Antibody Fv design against a Demequina DUF6457 protein

The target was the DUF6457 domain-containing protein from Demequina: MTEPATLDDWTAAVEAALGLAPGTVDTDAVLDLVREVAHGVMRPAGPIAAYLVGYAAGAARTDPHDGILAVEELVNGWESP

Starting Fv, numbered sequentially along each chain: VH: QVQLQQSGAELVRPGTSVKVSCKASGYNFKYLPIQWIKQRPGQGLEWIGVIYPKFDKIDYNANFKGKATLTADKSSSIVYMQLSSLTSDDSAVYFCARPAVALGFAFAYWGQGTTLTVSS VL: DVVMTQTPLSLPVSLGDQASISCSSSQSVLNGFGINQLHWYLQKPGQSPKLLIYKASDRFSGVPDRFSGSGSGTYFTLKISRVEAEDLGVYFCSQSLYRPATFGGGTKLEIK

This is the structural model for those sequences.
């Protein structure tokens, strides 16, 4: 069993296993989203937000970046109290 | 007030390149993507592509790959569209547009349009 | 690409008439959440298009209630209950479910 050499190698392996085109995920955008949600809401919310963005993109046929922007806007309003 | 203000009309020769600008104001430029639409005289509308300034991510209509190049200057809140190797088929009015909200998808706000005339 | 077909191409009316414009798509524009990604625009001469209706039936801000949209999946209708002079121009339908976004060929609403 061969371990991935980089995060990119892991990501590509997951994309292949799921039948997705190479480069489906924008890793930097997703990691930034998780960081922003974790800091602005709470740490477990980060992975949940990423999952929901991916789900919405599939179900609604949206670009994942649109969902990321929408969630980030919610985080900004969440911090305002 | 949301405003997309485009650069002025261009009269250019075939084989050259042109760069059209779209300056966004009245909102946080990074929050919403900007899209470009072509309208040829007496013809319909064509979607050229979209740029997400926050991510520097671009998606092109396959018909415009190699023809159009989208860029953004986040410090000035300007999106640029460069059209290369111009022909008479590129003569059109070009619009930039954005949605009302991130998942809005309809083109809620439009620039005033930039007329490009390519003549020999 | 999703082909959007509008009828009629030209619609002559008298002021006060009801007007009806149809738009069909070569495949369904209903997304996985049951939302139709179908929108209507009006372009007046010398102007940029203006959004009228989004998601098949929702009026955009400032759009009078004499405009109504209906339909689902592959067939949609825009109705104007009482045409006014400010309603004249070219109407476009558009789908945003599939990239590239695509537009109908337009319907010119004009005075008889």
């Amino acid at each position: 069993m061969t371990e991935p050499a980089t995060l990119d190698d892991w990501t590509a392996a997951v994309e292949a296993a799921l039948g997705l085109a190479p480069g489906t995920v924008d890793t930097d955008a997703v990691l930034d989203l998780v960081r922003e949600v974790a800091h602005g809401v709470m740490r477990p919310a980060g992975p949940i937000a990423a999952y929901l963005v991916g789900y919405a993109a599939g179900a609604a046929r949206t670009d994942p970046h649109d969902g990321i922007l929408a969630v980030e806007e919610l985080v900004n309003g969440w911090e305002s109290p | 007030q949301v405003q997309l203000q485009q650069s002025g009309a261009e009269l250019v020769r075939p084989g050259t390149s042109v760069k059209v600008s779209c300056k966004a104001s009245g909102y946080n430029f990074k929050y919403l993507p900007i899209q470009w639409i072509k309208q040829r005289p007496g013809q319909g509308l064509e979607w050229i592509g979209v740029i997400y300034p926050k991510f520097d991510k671009i998606d092109y209509n396959a018909n415009f790959k190699g023809k159009a190049t989208l860029t953004a200057d986040k410090s000035s809140s300007i999106v640029y569209m460069q059209l290369s190797s111009l022909t008479s088929d590129d003569s059109a009015v070009y619009f930039c547009a954005r949605p009302a909200v991130a998942l809005g998808f309809a083109f809620a706000y439009w620039g005033q349009g930039t007329t490009l005339t390519v003549s020999s | 690409d999703v082909v959007m077909t509008q009828t009629p191409l030209s619609l002559p009316v008298s002021l006060g008439d009801q007007a009806s414009i149809s738009c069909s798509s070569s495949q369904s524009v209903l997304n996985g959440f049951g939302i139709n990604q179908l929108h209507w625009y009006l372009q007046k001469p010398g102007q940029s298009p203006k959004l009228l209706i989004y998601k098949a039936s929702d009026r955009f801000s400032g759009v009078p209630d004499r405009f109504s949209g209906s339909g689902s999946g592959t067939y949609f209708t825009l109705k104007i209950s009482r045409v006014e002079a400010e309603d004249l121009g070219v109407y476009f339908c558009s789908q945003s479910l599939y990239r590239p976004a695509t537009f109908g060929g337009g319907t010119k609403l004009e005075i008889k």

All structures and binding effects here are model predictions, and experiments might show otherwise.

Round 1 combined heavy-chain Y27W, P33A and F105H with light-chain F33L. Y27 had no stable contact, P33 grazed target D66 and L69, F105 lay against T62 and D66, and F33 covered Y55, A56, A59 and A60. The predicted effect on affinity was beneficial, and this became the template, the best design so far. H105 and A33 kept their predecessors' contacts, L33 held only Y55 and A59, and W27 brushed E73. Heavy-chain Y31 newly met target E72, E73 and N76, perhaps outweighing contacts lost by heavy-chain A102 and L103.

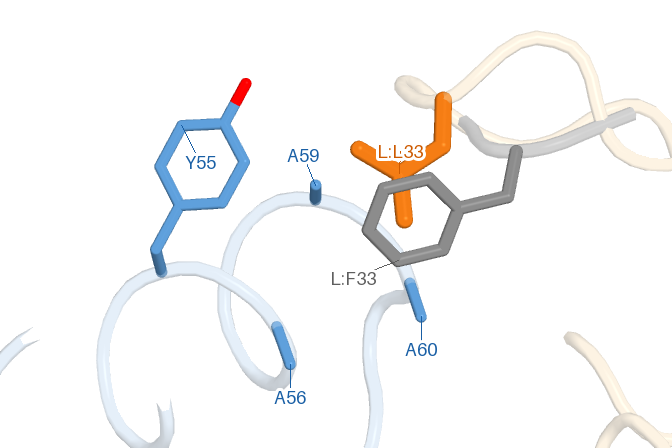
Light-chain F33L beside target Y55, A56, A59 and A60, with the old side chain gray, the new one orange and target residues blue. Here and below, any dashes link polar atoms that lie close in one sampled model; the discussion ignores those that don't recur across predictions.

Round 2 tried heavy-chain L32V, Y52A and K57N with light-chain L97F. L32 skimmed target L69, while Y52 contacted D63, H65, D66 and L69 and hydrogen-bonded to D66. K57 touched H65 and formed a salt bridge with D63, and L97 rested on R61. Predicted binding strength shrank sharply. A52 barely reached L69, and N57 traded the salt bridge for hydrogen bonds. Losing the ring probably cost more than F97 gained at target A60.

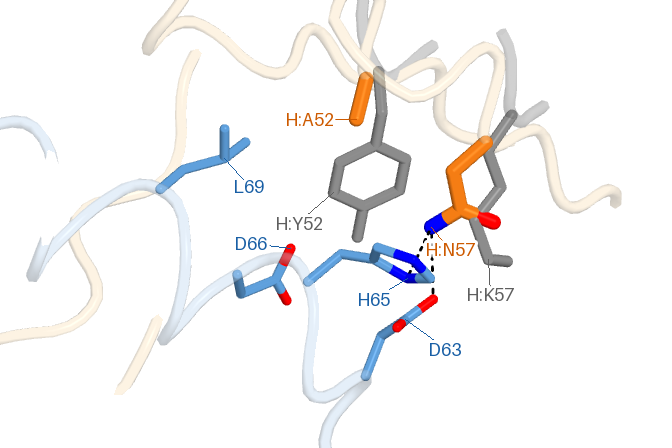
Heavy-chain Y52A and K57N with target D63, H65, D66 and L69.

Round 3 made heavy-chain W27Y and Y31R with light-chain G32P and R99Q. W27 had brushed target E73, Y31 covered E72, E73 and N76, G32 made a backbone hydrogen bond to A59, and R99 paired with D63 and D66. Binding was predicted to be badly compromised. R31 lost E72, and Y27 and Q99 made no lasting contact. P32, lacking an amide hydrogen, lost the bond to A59. Any of these could have contributed.

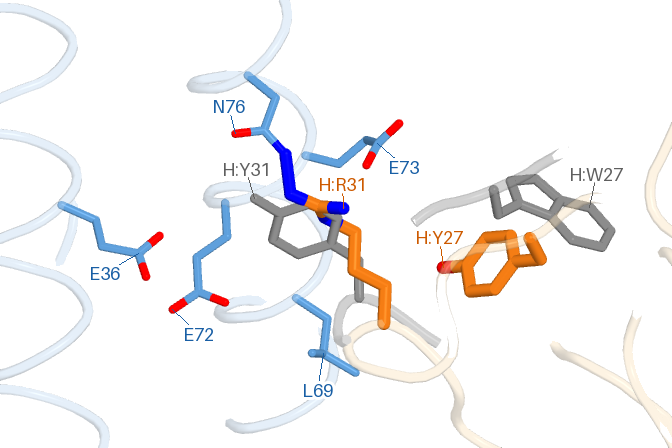
Heavy-chain Y31R and W27Y with target E36, L69, E72, E73 and N76.

Round 4 combined heavy-chain Y31R, A33Y and H105R with light-chain Y98D. Y31 lay along target E72, E73 and N76, A33 grazed D66 and L69, H105 met T62 and D66, and Y98 leaned on R61. Against the template, the computed outcome was a loss. R31 gained a salt bridge to E36 and Y33 packed against D66 and L69, but R31 left N76, R105 left D66 and D98 hardly touched R61. The new contacts apparently did not make up for three lost rings.

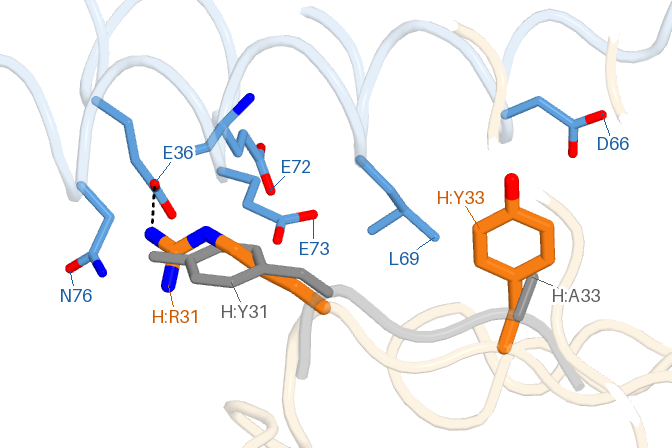
Heavy-chain Y31R and A33Y with target E36, D66, L69, E72, E73 and N76.

Round 5 tested heavy-chain K57R, where lysine paired with target D63 and touched H65. Modelled binding was about equal to the template's, which stayed in place. Arginine kept both contacts, suggesting that either long, positive side chain served.

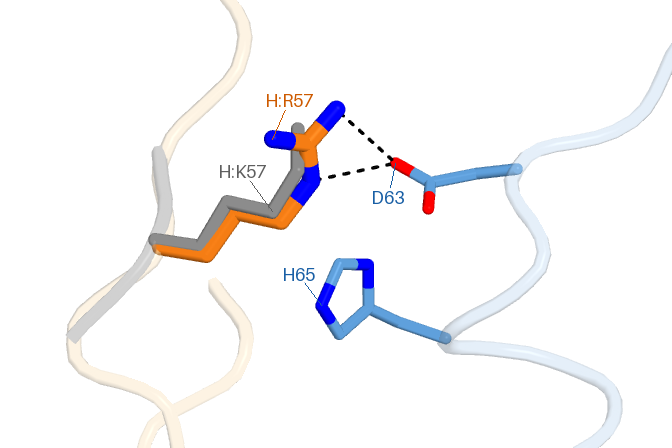
Heavy-chain K57R with target D63 and H65.

Round 6 tested heavy-chain Y31L, replacing the ring against target E72, E73 and N76. The expected effect on affinity was detrimental. Leucine kept both glutamates but missed N76, and heavy-chain K54 came away from target L69. Tyrosine's longer reach along this helix probably mattered.

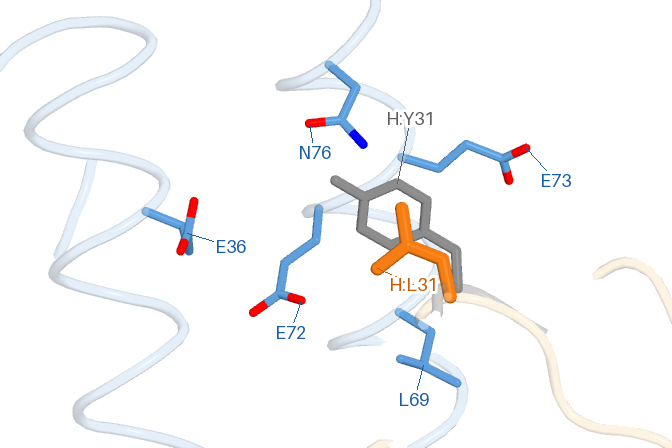
Heavy-chain Y31L with target E36, L69, E72, E73 and N76.

Round 7 paired heavy-chain Y31V and F55M. Y31 spanned target E72, E73 and N76, and F55 sat among A29, H65, I68 and L69. Predicted binding weakened greatly. V31 lost N76, M55 lost I68, and heavy-chain K54 again left L69. Flexible methionine may have filled this largely nonpolar patch less well than a ring, though valine could share the blame.

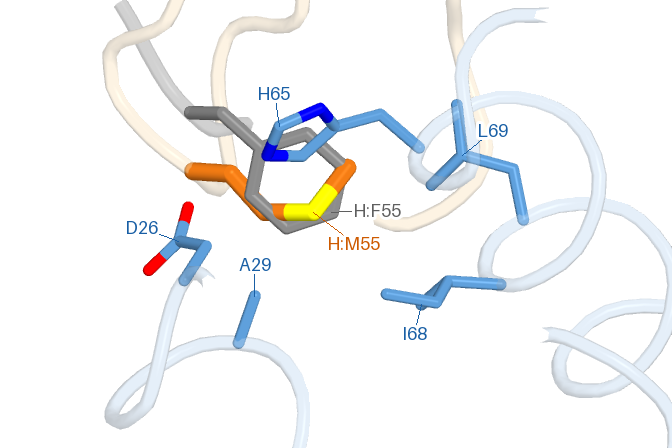
Heavy-chain F55M with target D26, A29, H65, I68 and L69.

Round 8 made light-chain Q37A and L97Y. Q37 had only skimmed target A60 and T62, and L97 rested on R61. Binding was predicted to improve, and this became the template. A37 made no stable contact, while Y97 covered A60 and R61 and formed a backbone hydrogen bond to R61. This closer fit may explain the gain, which came although light-chain R99 lost both salt bridges and heavy-chain D59 neared the like-charged target D63.

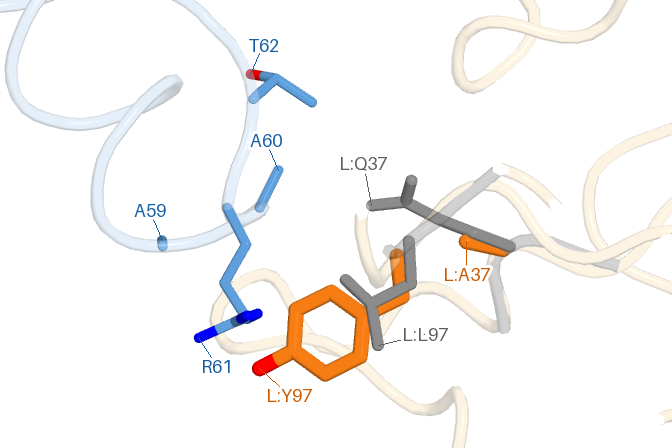
Light-chain L97Y and Q37A with target A59, A60, R61 and T62.

Round 9 combined heavy-chain Y52R with light-chain G32N, Y97F and Y98N. Y52 contacted target D63, H65, D66 and L69, G32 bonded to the A59 backbone, Y97 covered A60 and R61, and Y98 touched R61. The computed outcome was a wash, leaving the template unchanged. R52 lost H65 but formed salt bridges with D63 and D66. N32 kept the backbone bond, F97 lost A60 and its bond to R61, and N98 hydrogen-bonded to R61. Gains and losses may have cancelled.

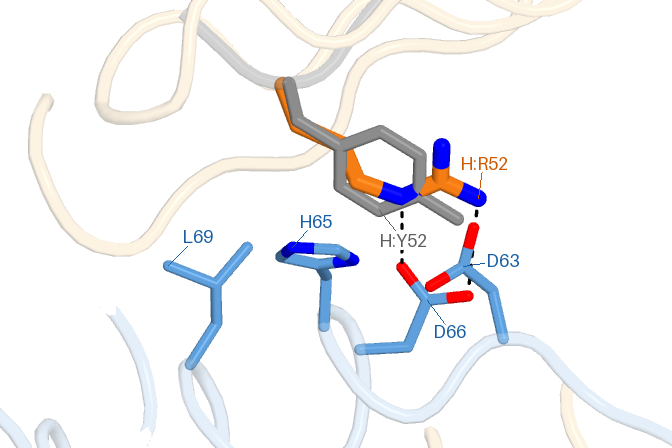
Heavy-chain Y52R with target D63, H65, D66 and L69.

Round 10 made heavy-chain K30V, Y31W, Y52N and F55W. K30 grazed target L69, Y31 covered E72, E73 and N76, Y52 spanned D63, H65, D66 and L69, and F55 met A29, H65, I68 and L69. Modelled binding was far worse than the template's. W55 kept all its partners, but W31 and N52 contacted only L69, and V30 nothing. New contacts from heavy-chain N28 and F29 suggested a shifted loop, and the short residue at 52 again left the aspartates uncovered, a plausible cost.

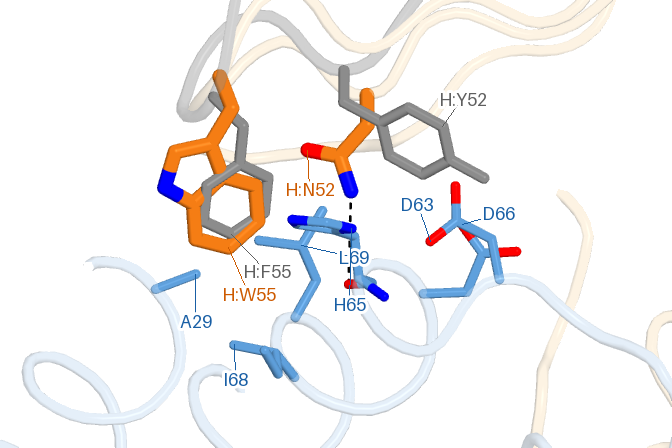
Heavy-chain F55W and Y52N with target A29, D63, H65, D66, I68 and L69.

Round 11 paired heavy-chain F55Q with light-chain L33I. F55 occupied the patch of target A29, H65, I68 and L69, and L33 lay on Y55 and A59. The predicted effect on affinity was strongly detrimental. Polar Q55 lost A29 and I68, and I33, branched closer to the backbone, only brushed its partners. Poorer nonpolar packing probably outweighed the return of the salt bridges from light-chain R99.

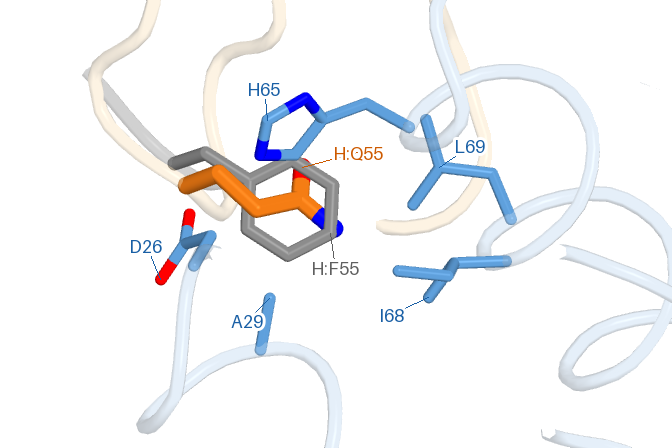
Heavy-chain F55Q with target D26, A29, H65, I68 and L69.

Round 12 combined heavy-chain Y31W and D59S with light-chain L33G and Y97R. Y31 met target E72, E73 and N76, D59 sat near D63, L33 touched Y55 and A59, and Y97 covered A60 and R61. Expected binding strength fell steeply. W31 kept its contacts and S59 removed a like-charge pairing, so the light chain was the likelier cause: G33 lost Y55, and R97 put a positive charge beside target R61.

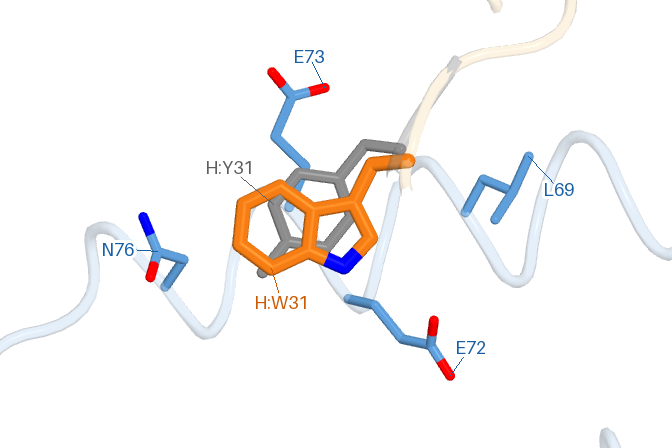
Heavy-chain Y31W with target L69, E72, E73 and N76.

Round 13 tested heavy-chain Y52F, removing the hydroxyl from a ring that contacted target D63, H65, D66 and L69 and hydrogen-bonded to D66. Binding was predicted to be essentially untouched, and the template kept tyrosine. Phenylalanine retained all the packing without the bond, so the hydroxyl seemed dispensable.

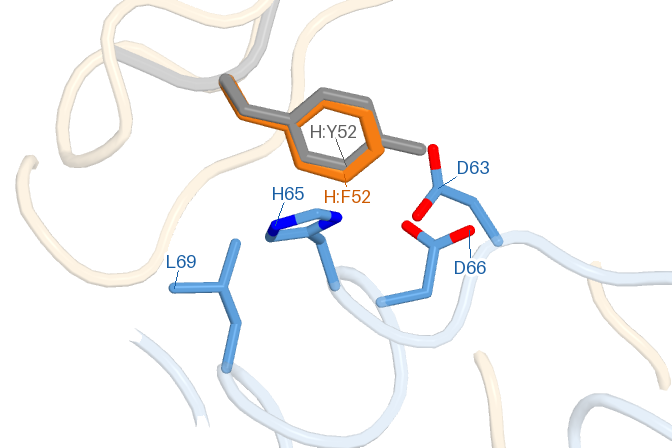
Heavy-chain Y52F with target D63, H65, D66 and L69.

Round 14 tested heavy-chain P99I, at a CDR-H3 position with no stable target contact. The computed outcome was a gain, making this the template. I99 packed against target D66, and heavy-chain H105 gained a hydrogen bond to the same aspartate. Isoleucine probably filled empty space, and removing proline may have let the loop settle.

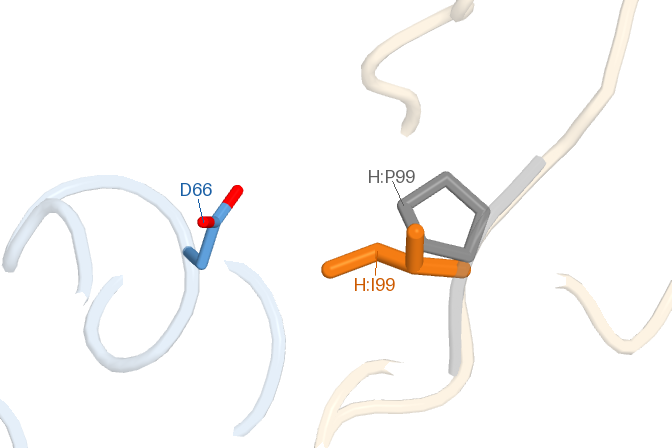
Heavy-chain P99I with target D66.

Round 15 made heavy-chain F55Y and V101N with light-chain N31G and Y97H. F55 met target A29, H65, I68 and L69, V101 lay on D66 and A70, N31 touched A60, and Y97 covered A60 and R61. Modelled binding fell far below the template's. Y55 lost I68, G31 lost A60, and heavy-chain H105 lost its bond to D66. N101 and H97 hydrogen-bonded to the backbones of D66 and A60 respectively, which apparently did not compensate.

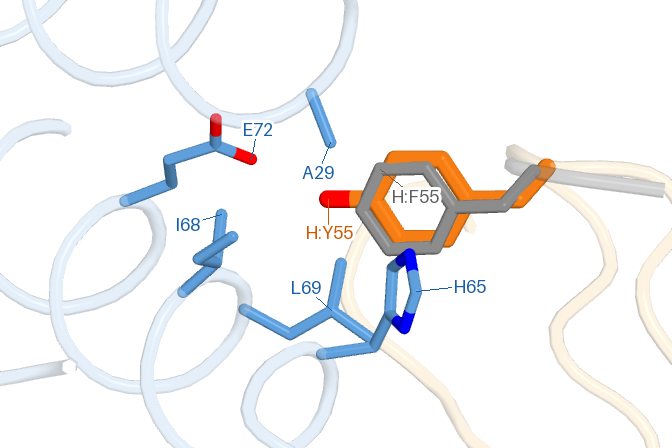
Heavy-chain F55Y with target A29, H65, I68, L69 and E72.

The best design came from round 14 and carried heavy-chain Y27W, P33A, P99I and F105H with light-chain F33L, Q37A and L97Y. It was predicted to bind far better than the start, with a confidently modelled interface.

Final sequence: VH: QVQLQQSGAELVRPGTSVKVSCKASGWNFKYLAIQWIKQRPGQGLEWIGVIYPKFDKIDYNANFKGKATLTADKSSSIVYMQLSSLTSDDSAVYFCARIAVALGHAFAYWGQGTTLTVSS VL: DVVMTQTPLSLPVSLGDQASISCSSSQSVLNGLGINALHWYLQKPGQSPKLLIYKASDRFSGVPDRFSGSGSGTYFTLKISRVEAEDLGVYFCSQSYYRPATFGGGTKLEIK

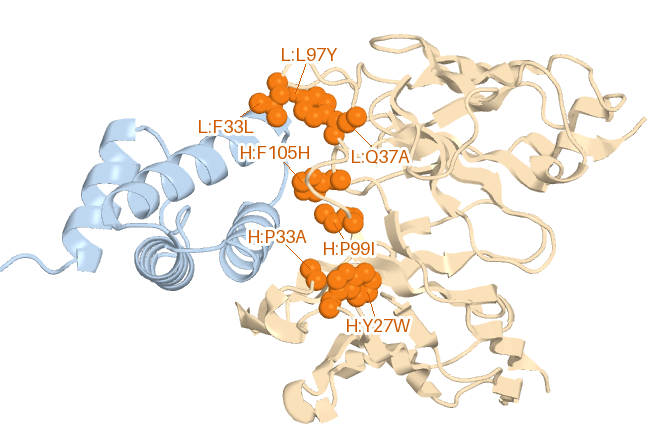
The final complex, with the target pale blue, the binder pale orange and side chains that differ from the start as orange spheres.

The predictions favored broad side chains along the target helix from H65 to N76. On the heavy chain, that meant tyrosine at 31 against target E72, E73 and N76, tyrosine or phenylalanine at 52 over D63, H65, D66 and L69, and phenylalanine at 55 reaching A29 and I68. Arginine at 52 was tolerated alongside other mutations. Heavy-chain I99 and H105 suited target D66, and lysine or arginine at heavy-chain 57 suited D63. Heavy-chain K54 and R98 met further acidic residues but were never varied. On the light chain, the best design used L33 against target Y55 and A59, a backbone bond from 32 to A59, and Y97 over A60 and R61.

The predictions disfavored leucine at heavy-chain 31. They also went against short residues at heavy-chain 52, replacement of heavy-chain F55, proline at light-chain 32, glycine or isoleucine at light-chain 33, and positive charge beside target R61, although these were only seen in combinations. Added salt bridges or hydrogen bonds generally did not rescue designs that gave up packing.